# Reading a nanobody interface, change by change

The starting design is a nanobody (VHH) that sits across helices and neighboring strands of its target, an antibiotic biosynthesis monooxygenase from Actinomycetes. All structures and binding effects described here are predicted by computation, with none measured in a laboratory.

Target sequence: MFTFINRFTVSGDPVEFEQVLARLHGFMKAQPGYGSHQLYRSKKDPQIYVEIAHWDDPDAHRTAVSSPGFAERIGELRQLTTADPAPFAAVELAEVPA

Starting nanobody: QVQLQESGGGLVQAGGSLRLSCAASGTISGFYRLGWYRQAPGKEREFVAAIIIGYYTNYADSVKGRFTISRDNAKNTVYLQMNSLKPEDTAVYYCAVDLGLGIPSGEPRYWGQGTQVTVSS

Backbone model:
Amino acid sequence: MFTFINRFTVSGDPVEFEQVLARLHGFMKAQPGYGSHQLYRSKKDPQIYVEIAHWDDPDAHRTAVSSPGFAERIGELRQLTTADPAPFAAVELAEVPA
Amino acid sequence: QVQLQESGGGLVQAGGSLRLSCAASGTISGFYRLGWYRQAPGKEREFVAAIIIGYYTNYADSVKGRFTISRDNAKNTVYLQMNSLKPEDTAVYYCAVDLGLGIPSGEPRYWGQGTQVTVSS
């Protein structure tokens, strides 16, 4: 499993940002190796969003974001926000007996 | 309305190195694709290297292991480090960017003027 996390700093209209991102996610859901995504909005700073996405493997994600279909859709999003995308590994914390 | 200006080209002996720079008038961290392309005399322009979504780096097979693309967001500059140069690397090198603005992507939308790289044997 490959985890990709993207922190958005929205500069445009948040409503428009969410609509544009939903369309991009619609494209991504159809791509080979897509798993899931979740979107969170900061309560402290409502311009900040965090997206957590899961893919089968890193090559599936690379292929999806390199595709013409992604290229067609990402520019509209980039006009509304900056982004800080990166892969992450899951960390399992040890259980501590009560 | 992105303006791009390449620099760092020149004449170099085979086996040598050059570093190309591309200064951009926009904030490069927001670009979908930042890349380098080249065109040799009598040939079509070909892909060399790109940074996709600010994270993935892709290279043409002919340059893998010899060329490295990088960026400095604070300076709005994209670089191409070219090592172990060969005469077949002789070309005009172009910096190009793609904003991803709903256009079917086959080629980047904004191009620099180009810088000549000549590798002598």

Residues are numbered sequentially along each chain, without an antibody numbering scheme. All three binding loops reach the target. In CDR1, the Ser29 backbone hydrogen-bonds to target Arg78, while Tyr32 bonds to the backbone of target Val65 and lies against Phe70, Ala71 and Ile74.

In CDR2, Ile52, Ile53 and Tyr56 gather around target Val65, Tyr55 rests on target Pro87, and Thr57 and Asn58 hydrogen-bond to target Arg62. CDR3 meets target Gly75 through Gly100 and Leu101.

Every change is made in the nanobody, and each variant is compared with the parent sequence, the best design up to that point.

## CDR1 and the target helices

What happens when Tyr32Ala in CDR1 is combined with Leu101Ile in CDR3?

Prediction: This variant is predicted to bind much more weakly. Alanine lacks both the ring that covers target Phe70, Ala71 and Ile74 and the hydroxyl that reaches Val65, while isoleucine reshapes a side chain lying against target Gly75 and Gln79. No reliable binding arrangement emerges, so blaming the missing ring is only an inference.

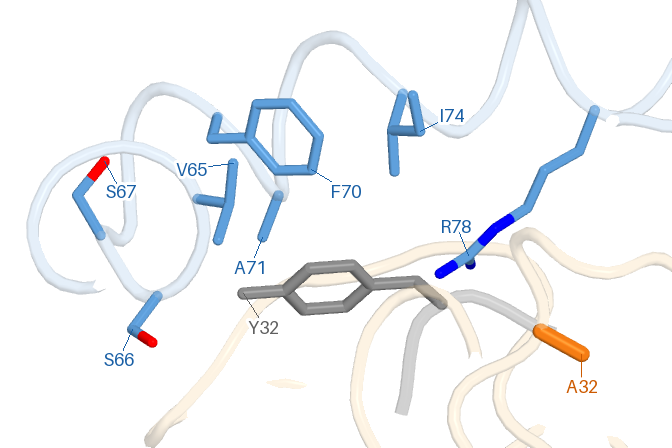
Tyr32Ala near target Val65, Phe70, Ala71 and Ile74, with the old side chain gray, the new one orange and target residues blue. Dashes in these pictures mark polar contacts in a single prediction; the text follows the consensus of the predictions, so the two can differ.

How does the CDR1 pair Ser29Ala and Tyr32Thr fare?

Prediction: The pair is predicted to be damaging, and the nanobody's placement is uncertain. Ser29 bonds to target Arg78 through its backbone, which alanine could in principle also do. Threonine keeps a hydroxyl at position 32 but is probably too short to stand in for tyrosine.

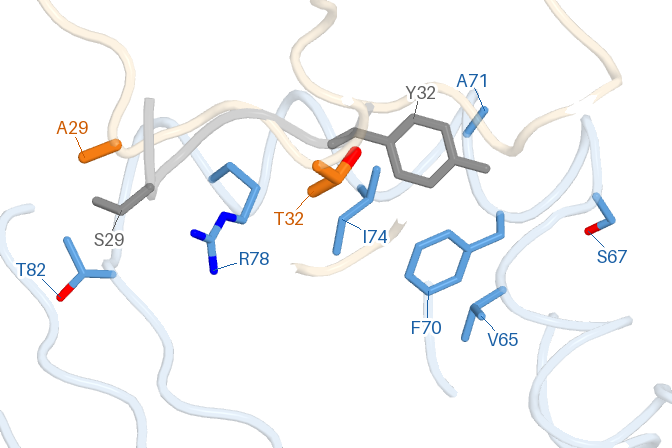
Tyr32Thr and Ser29Ala with target Val65, Phe70, Ile74 and Arg78.

What does Phe31Tyr do on its own?

Prediction: It is predicted to be tolerated, with binding about unchanged, and is not kept. Either ring only grazes target Arg78, leaving the added hydroxyl without an evident partner. The neighboring Gly30 gains a backbone hydrogen bond to that arginine, to no clear benefit.

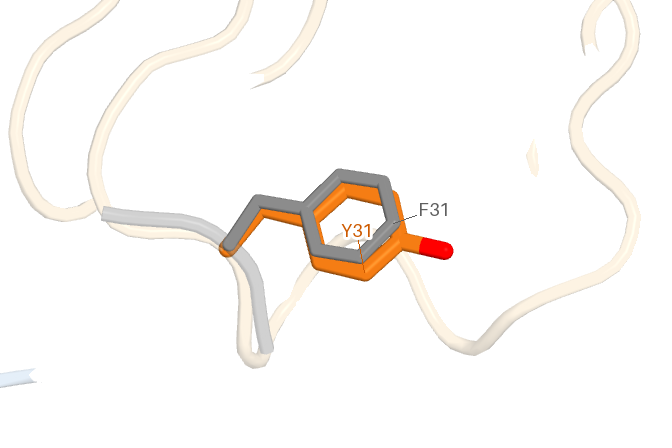
Phe31Tyr, with no target residue near enough to draw.

What follows from Ser29Asp together with Tyr32Ile?

Prediction: Much weaker binding is predicted, with no dependable model of the complex. Aspartate might seem a natural partner for target Arg78, but the existing bond uses the backbone of position 29, so a salt bridge is not assured. Isoleucine is hydrophobic, yet offers neither the flat ring nor the hydrogen bond of Tyr32.

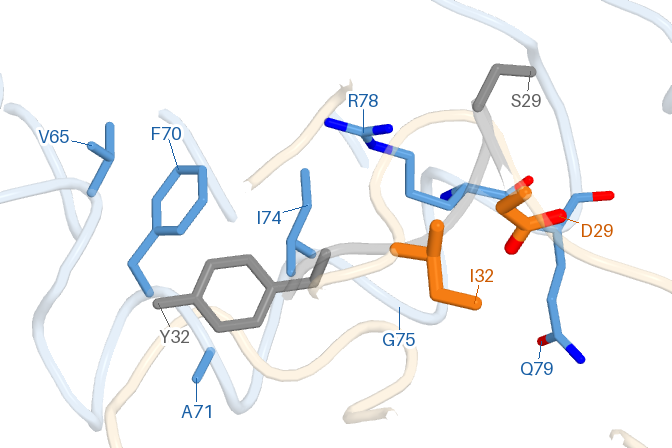
Tyr32Ile and Ser29Asp, overlaid on the parent's pose, with target Val65, Phe70, Ile74 and Arg78.

## The loops around target His61, Gly75 and Arg78

How does the nanobody respond to Tyr56Ala, Gly100Tyr and Leu101Val?

Prediction: Together they are predicted to be severely damaging. Alanine removes a ring that lies on target His61, Arg62 and Val65, along with its hydrogen bond to His61. In CDR3, tyrosine adds bulk where the backbone meets target Gly75, and valine shortens the leucine beside it. The new contacts are uncertain, and any of these changes could contribute.

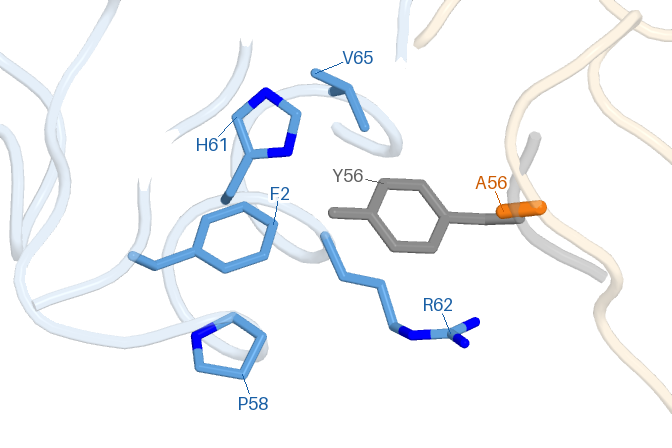
Tyr56Ala, overlaid on the parent's pose, with target His61, Arg62 and Val65.

What is the effect of Gly30Gln in CDR1?

Prediction: The variant is predicted to bind more tightly and becomes the parent sequence. Glycine only brushes target Arg78. Glutamine bonds to that arginine through its own backbone, lies against target Thr82 and hydrogen-bonds to the backbone of Ala83. Its long, polar side chain appears well suited to reaching a strand that glycine cannot.

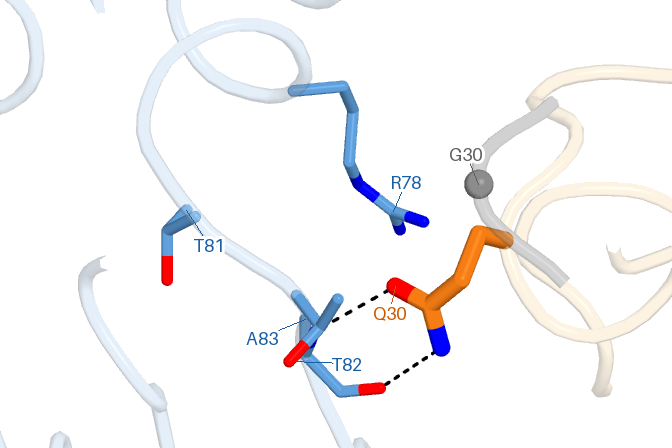
Gly30Gln with target Arg78, Thr81, Thr82 and Ala83.

What comes of Thr57Glu in CDR2 with Leu101Gly and Gly106Arg in CDR3?

Prediction: The set is predicted to be tolerated, leaving binding much the same, and is not adopted. Position 57 keeps its backbone bond to target Arg62, and position 106 has no lasting contact before or after. Gly101 gives up leucine's contacts with target Gly75 and Gln79 but bonds backbone to backbone with Ala71, while nanobody Gly100 loses its bond to target Gly75. These gains and losses may cancel.

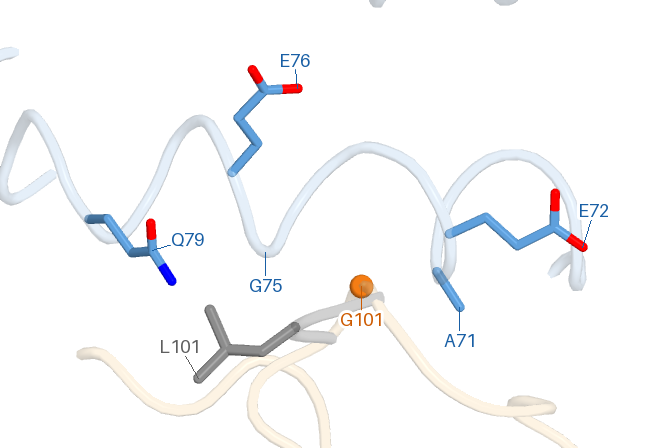
Leu101Gly with target Ala71, Gly75 and Gln79.

## The strand surface and the neighboring helices

What if Tyr55Ile in CDR2 accompanies Leu101Gly and Ile103Pro?

Prediction: This combination is predicted to be advantageous, and all three changes enter the parent sequence. Where tyrosine rests on target Pro87 alone, Ile55 fits against Phe4, Pro85, Ala86 and Pro87, a nonpolar patch suited to a branched hydrocarbon. CDR3 again trades its bond to target Gly75 for one to Ala71, and position 103 still makes no steady contact.

Elsewhere, Gln30 gains a side-chain bond to target Arg78, and Ile53 leaves target Phe4. The broader fit of Ile55 is a plausible explanation, though no variant isolates it.

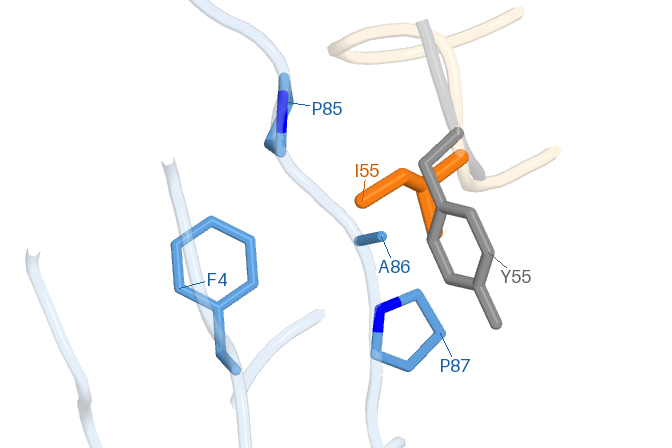
Tyr55Ile with target Phe4, Pro85, Ala86 and Pro87.

How does Tyr32Phe alone compare with the parent sequence?

Prediction: It is predicted to bind more weakly. The ring still lies against target Phe70, Ala71 and Ile74, but the hydrogen bond to the Val65 backbone disappears. Although Ile53 regains contact with target Phe4, that does not compensate, which suggests that the tyrosine hydroxyl itself matters.

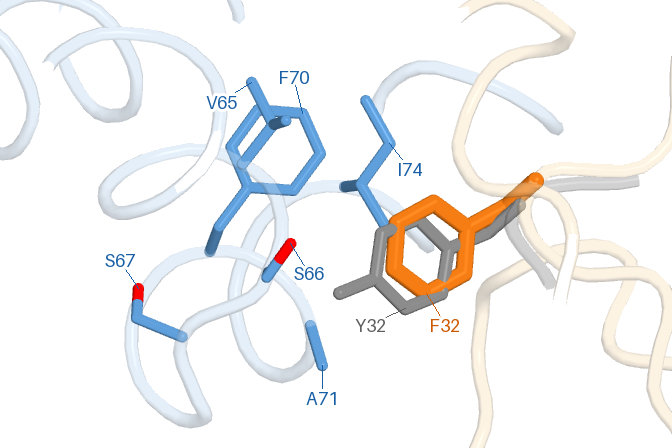
Tyr32Phe with target Val65, Phe70, Ala71 and Ile74.

What do Ile55Phe and Tyr56Trp in CDR2 do alongside Pro104Ser in CDR3?

Prediction: They are predicted to be highly damaging, and the nanobody sits differently. Position 55 leaves its strand patch for target Phe70, Ile74 and Arg78. Position 56 abandons target His61 for a surface including Phe8, Leu77 and Pro85, and position 104 skims target Phe88 and Ala89 instead of Pro68 and Glu72. The larger rings may not fit the original arrangement.

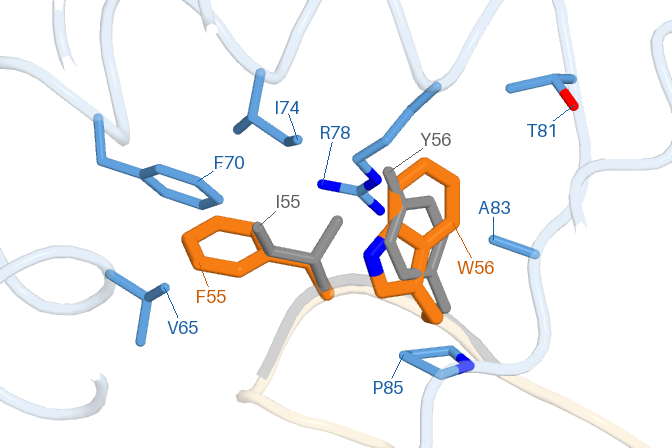
Tyr56Trp and Ile55Phe, with the parent overlaid on the new pose, near target Phe70, Ile74, Arg78 and Pro85.

Where does the pairing of Tyr56Gln and Gly100Gln lead?

Prediction: The variant is predicted to bind far more weakly and cannot be placed reliably. Glutamine can form hydrogen bonds but lacks the broad face that Tyr56 presents to target His61, Arg62 and Val65. At position 100, a new side chain might crowd target Ala71, Ile74 and Gly75, which glycine lightly touches.

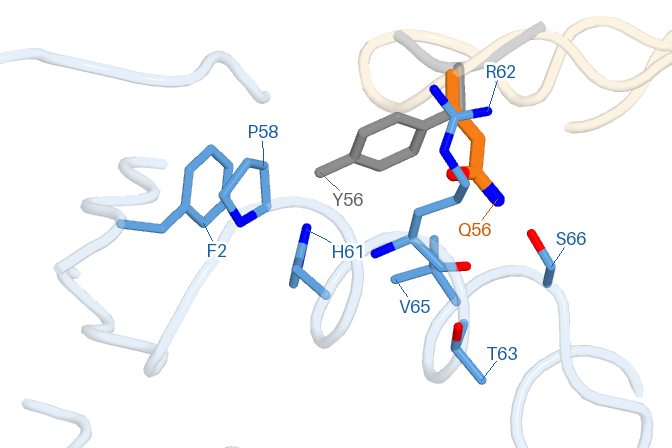
Tyr56Gln, overlaid on the parent's pose, with target His61, Arg62 and Val65.

And what if Tyr56Gln is paired with Ile55Trp?

Prediction: This too is predicted to be severely damaging. Tryptophan may be too bulky for isoleucine's place against target Phe4 and Pro85 to Pro87, while the ring beside target His61 is again missing. With no trustworthy structure and both changes made together, their effects cannot be separated.

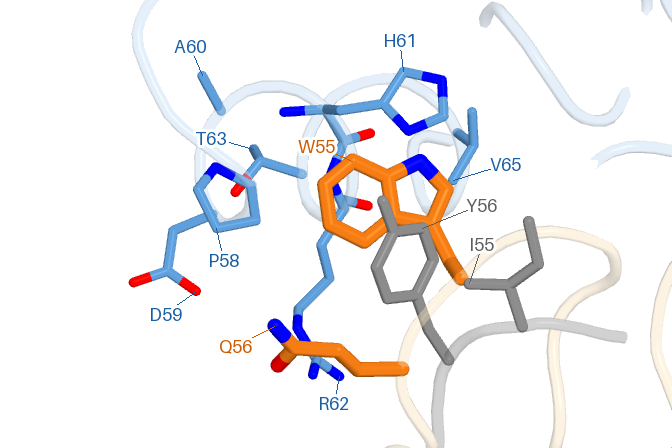
Ile55Trp and Tyr56Gln, overlaid on the parent's pose, with target Pro58, His61, Arg62 and Val65.

How do Tyr32Arg, Ile55Thr and Tyr56Leu fare together?

Prediction: Far weaker binding is expected, and the new contacts are unresolved. Arginine brings charge to a position facing target Phe70 and Ile74, threonine offers less nonpolar surface to the strand patch, and leucine cannot hydrogen-bond to target His61 as tyrosine does. Each is a plausible cost.

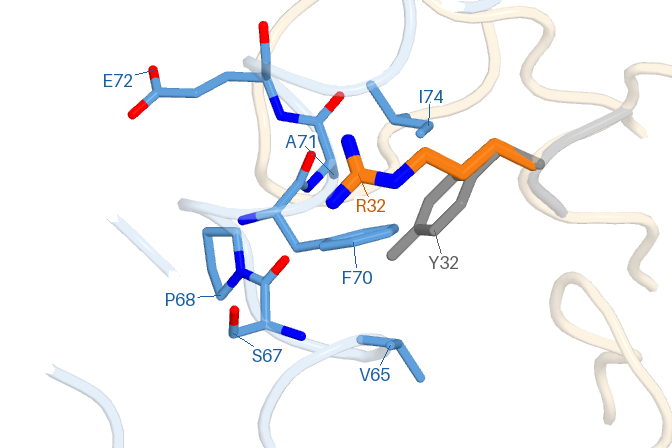
Tyr32Arg, overlaid on the parent's pose, with target Val65, Phe70, Ala71 and Ile74.

What results from Tyr56Lys with Pro104Leu?

Prediction: The nanobody is predicted to bind much more weakly, without a convincing position on the target. Lysine replaces the ring lying on target Arg62 with a like charge that may be repelled. Pro104 makes only glancing contact with target Pro68 and Glu72, but replacing it could also loosen CDR3.

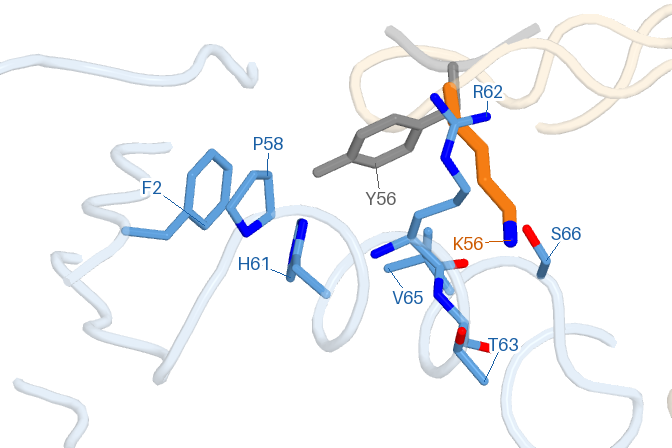
Tyr56Lys, overlaid on the parent's pose, with target His61, Arg62 and Val65.

## Around target Val65, Phe70 and Ala71

What happens with a change in each loop: Gln30Glu, Ile53Met and Gly101Glu?

Prediction: The combination is predicted to be very damaging, and its geometry is uncertain. Glutamate at position 30 cannot donate a side-chain hydrogen bond, which may matter at the target Ala83 backbone. Methionine is more flexible than the isoleucine against target Val65 and Phe70, and losing Gly101 could disturb the backbone bond to target Ala71.

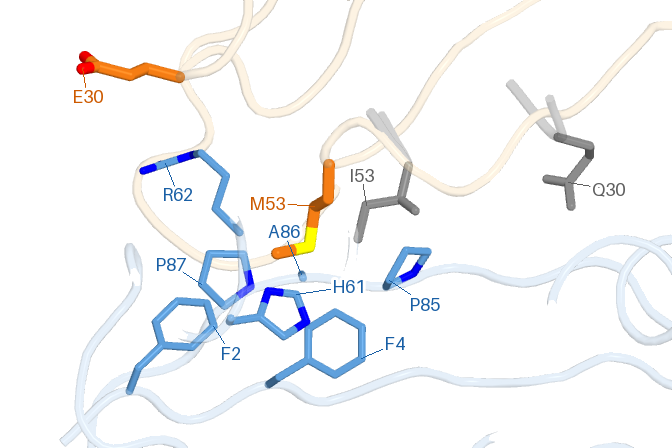
Ile53Met and Gln30Glu with target Phe4, His61, Arg62 and Pro85.

How does the interface respond to Ile52Leu, Ile53Leu and Gly101Pro?

Prediction: This variant is predicted to bind more weakly. Position 52 shifts from target Val65 to Ser66, while Leu53 stays on target Val65 and Phe70. Pro101 touches target Ala71 but loses the hydrogen bond, consistent with proline's lack of a backbone NH. Gln30 also loses its side-chain bond to target Arg78, and Ile55 its contact with target Ala86. New packing between Leu99 and that arginine apparently does not make up the difference.

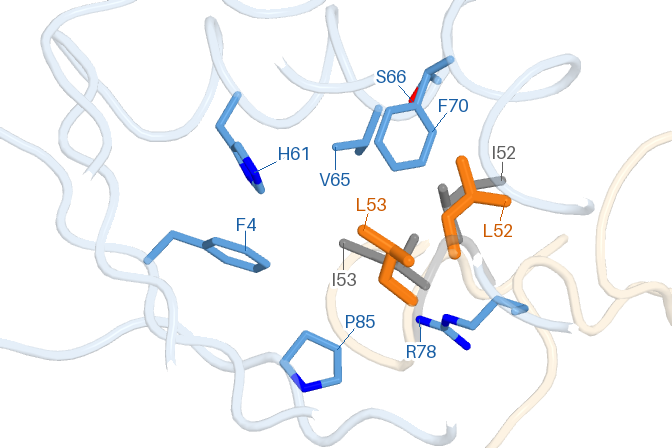
Ile53Leu and Ile52Leu with target Val65, Ser66 and Phe70.

## The Arg62 side of the target and the adjoining surface

What is the effect of Tyr56Trp, Thr57Glu and Gly100Ser?

Prediction: They are predicted to be strongly damaging, and the nanobody is repositioned. Trp56 again lies away from target His61, on the surface around Phe8, Leu77 and Pro85. Position 57 loses its bond to target Arg62, and Ser100 finds no steady partner. Both Trp56 variants move, suggesting that the larger ring fits poorly in tyrosine's place.

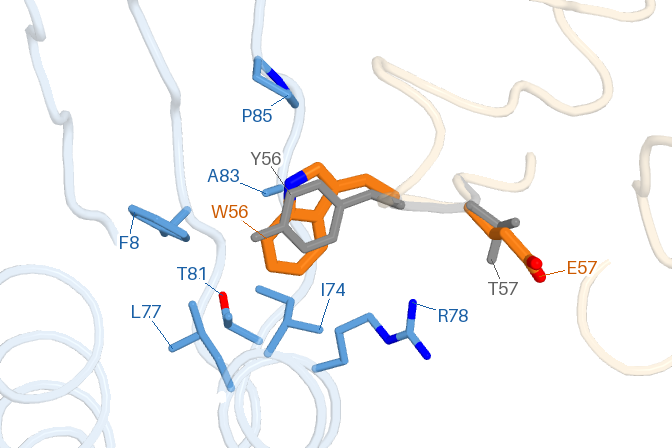
Tyr56Trp and Thr57Glu, with the parent overlaid on the new pose, near target Phe8, Leu77, Arg78 and Pro85.

What does Thr57Glu do when paired with Leu34Ile in CDR1?

Prediction: The pair is predicted to be advantageous, and both changes join the parent sequence. Neither residue at position 34 contacts the target steadily, Glu57 keeps the backbone bond to target Arg62, and Gln30 loses its side-chain bond to target Arg78. These contacts do not explain the gain. Attraction between glutamate and Arg62, or altered packing inside the nanobody, remains conjecture.

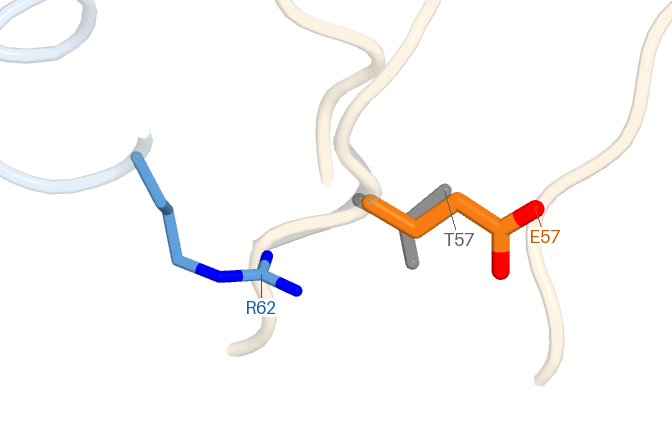
Thr57Glu with target Arg62.

What comes of Phe31Pro and Tyr32Phe in CDR1 with Leu99Phe in CDR3?

Prediction: Weaker binding is predicted. Position 31 still only grazes target Arg78, and Phe99 brushes that residue as well as target Ile74 and Gly75. Gln30 gains packing against target Ala83, while Ile55 loses it at target Ala86. Phe32 keeps the ring contacts but lacks the bond to target Val65, a likely cost given the result for Tyr32Phe alone.

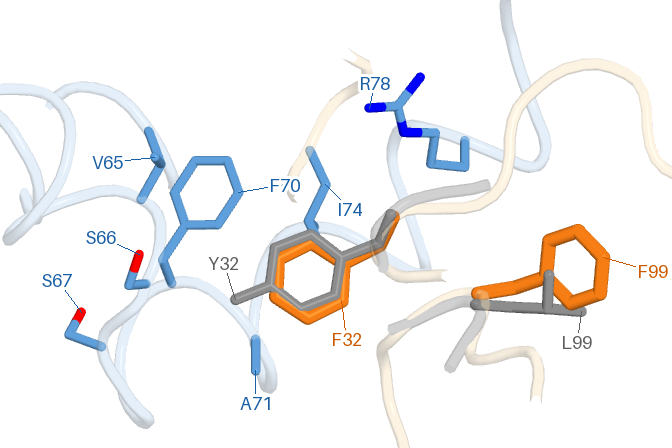
Tyr32Phe and Leu99Phe with target Val65, Phe70, Ile74 and Arg78.

## The interface as a whole

The best design is the variant that introduces Leu34Ile and Thr57Glu, on top of Gly30Gln, Tyr55Ile, Leu101Gly and Ile103Pro. It is predicted to bind much more tightly than the starting design, and its interface is modelled with confidence.

Final nanobody: QVQLQESGGGLVQAGGSLRLSCAASGTISQFYRIGWYRQAPGKEREFVAAIIIGIYENYADSVKGRFTISRDNAKNTVYLQMNSLKPEDTAVYYCAVDLGGGPPSGEPRYWGQGTQVTVSS

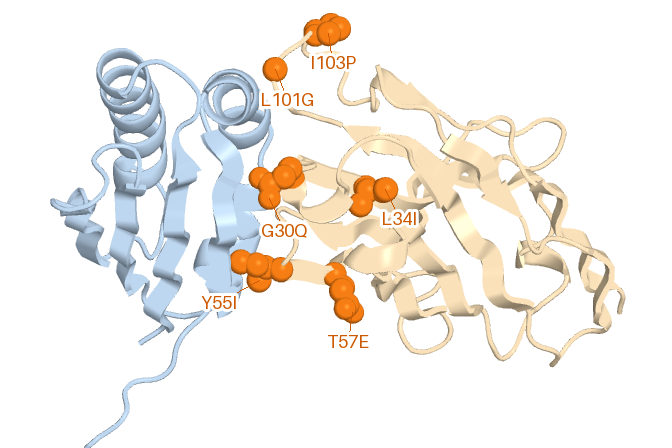
The final complex, with the target pale blue, the nanobody pale orange and side chains that differ from the start as orange spheres.

The predictions favor a binder that holds the target helices with tyrosines at positions 32 and 56. Tyr32 supplies a ring for target Phe70, Ala71 and Ile74 and a hydroxyl for the Val65 backbone. Tyr56 similarly combines packing and hydrogen bonding at target His61. Every variant replacing it is predicted to bind far more weakly, although each also carries other changes.

On the target strands, the predictions favor glutamine at nanobody position 30 and, less directly, a compact hydrophobic residue such as isoleucine at 55. The preferred design also keeps Ile52 and Ile53 against target Val65, Asn58 bonded to target Arg62 and Ser66, and backbone bonds from Glu57 to target Arg62 and from Gly101 to target Ala71.

The predictions argue against replacing either tyrosine, even with another aromatic residue. With less certainty, since these changes come in combinations, they also disfavor large rings at position 55, side chains at 100, and proline or glutamate at 101.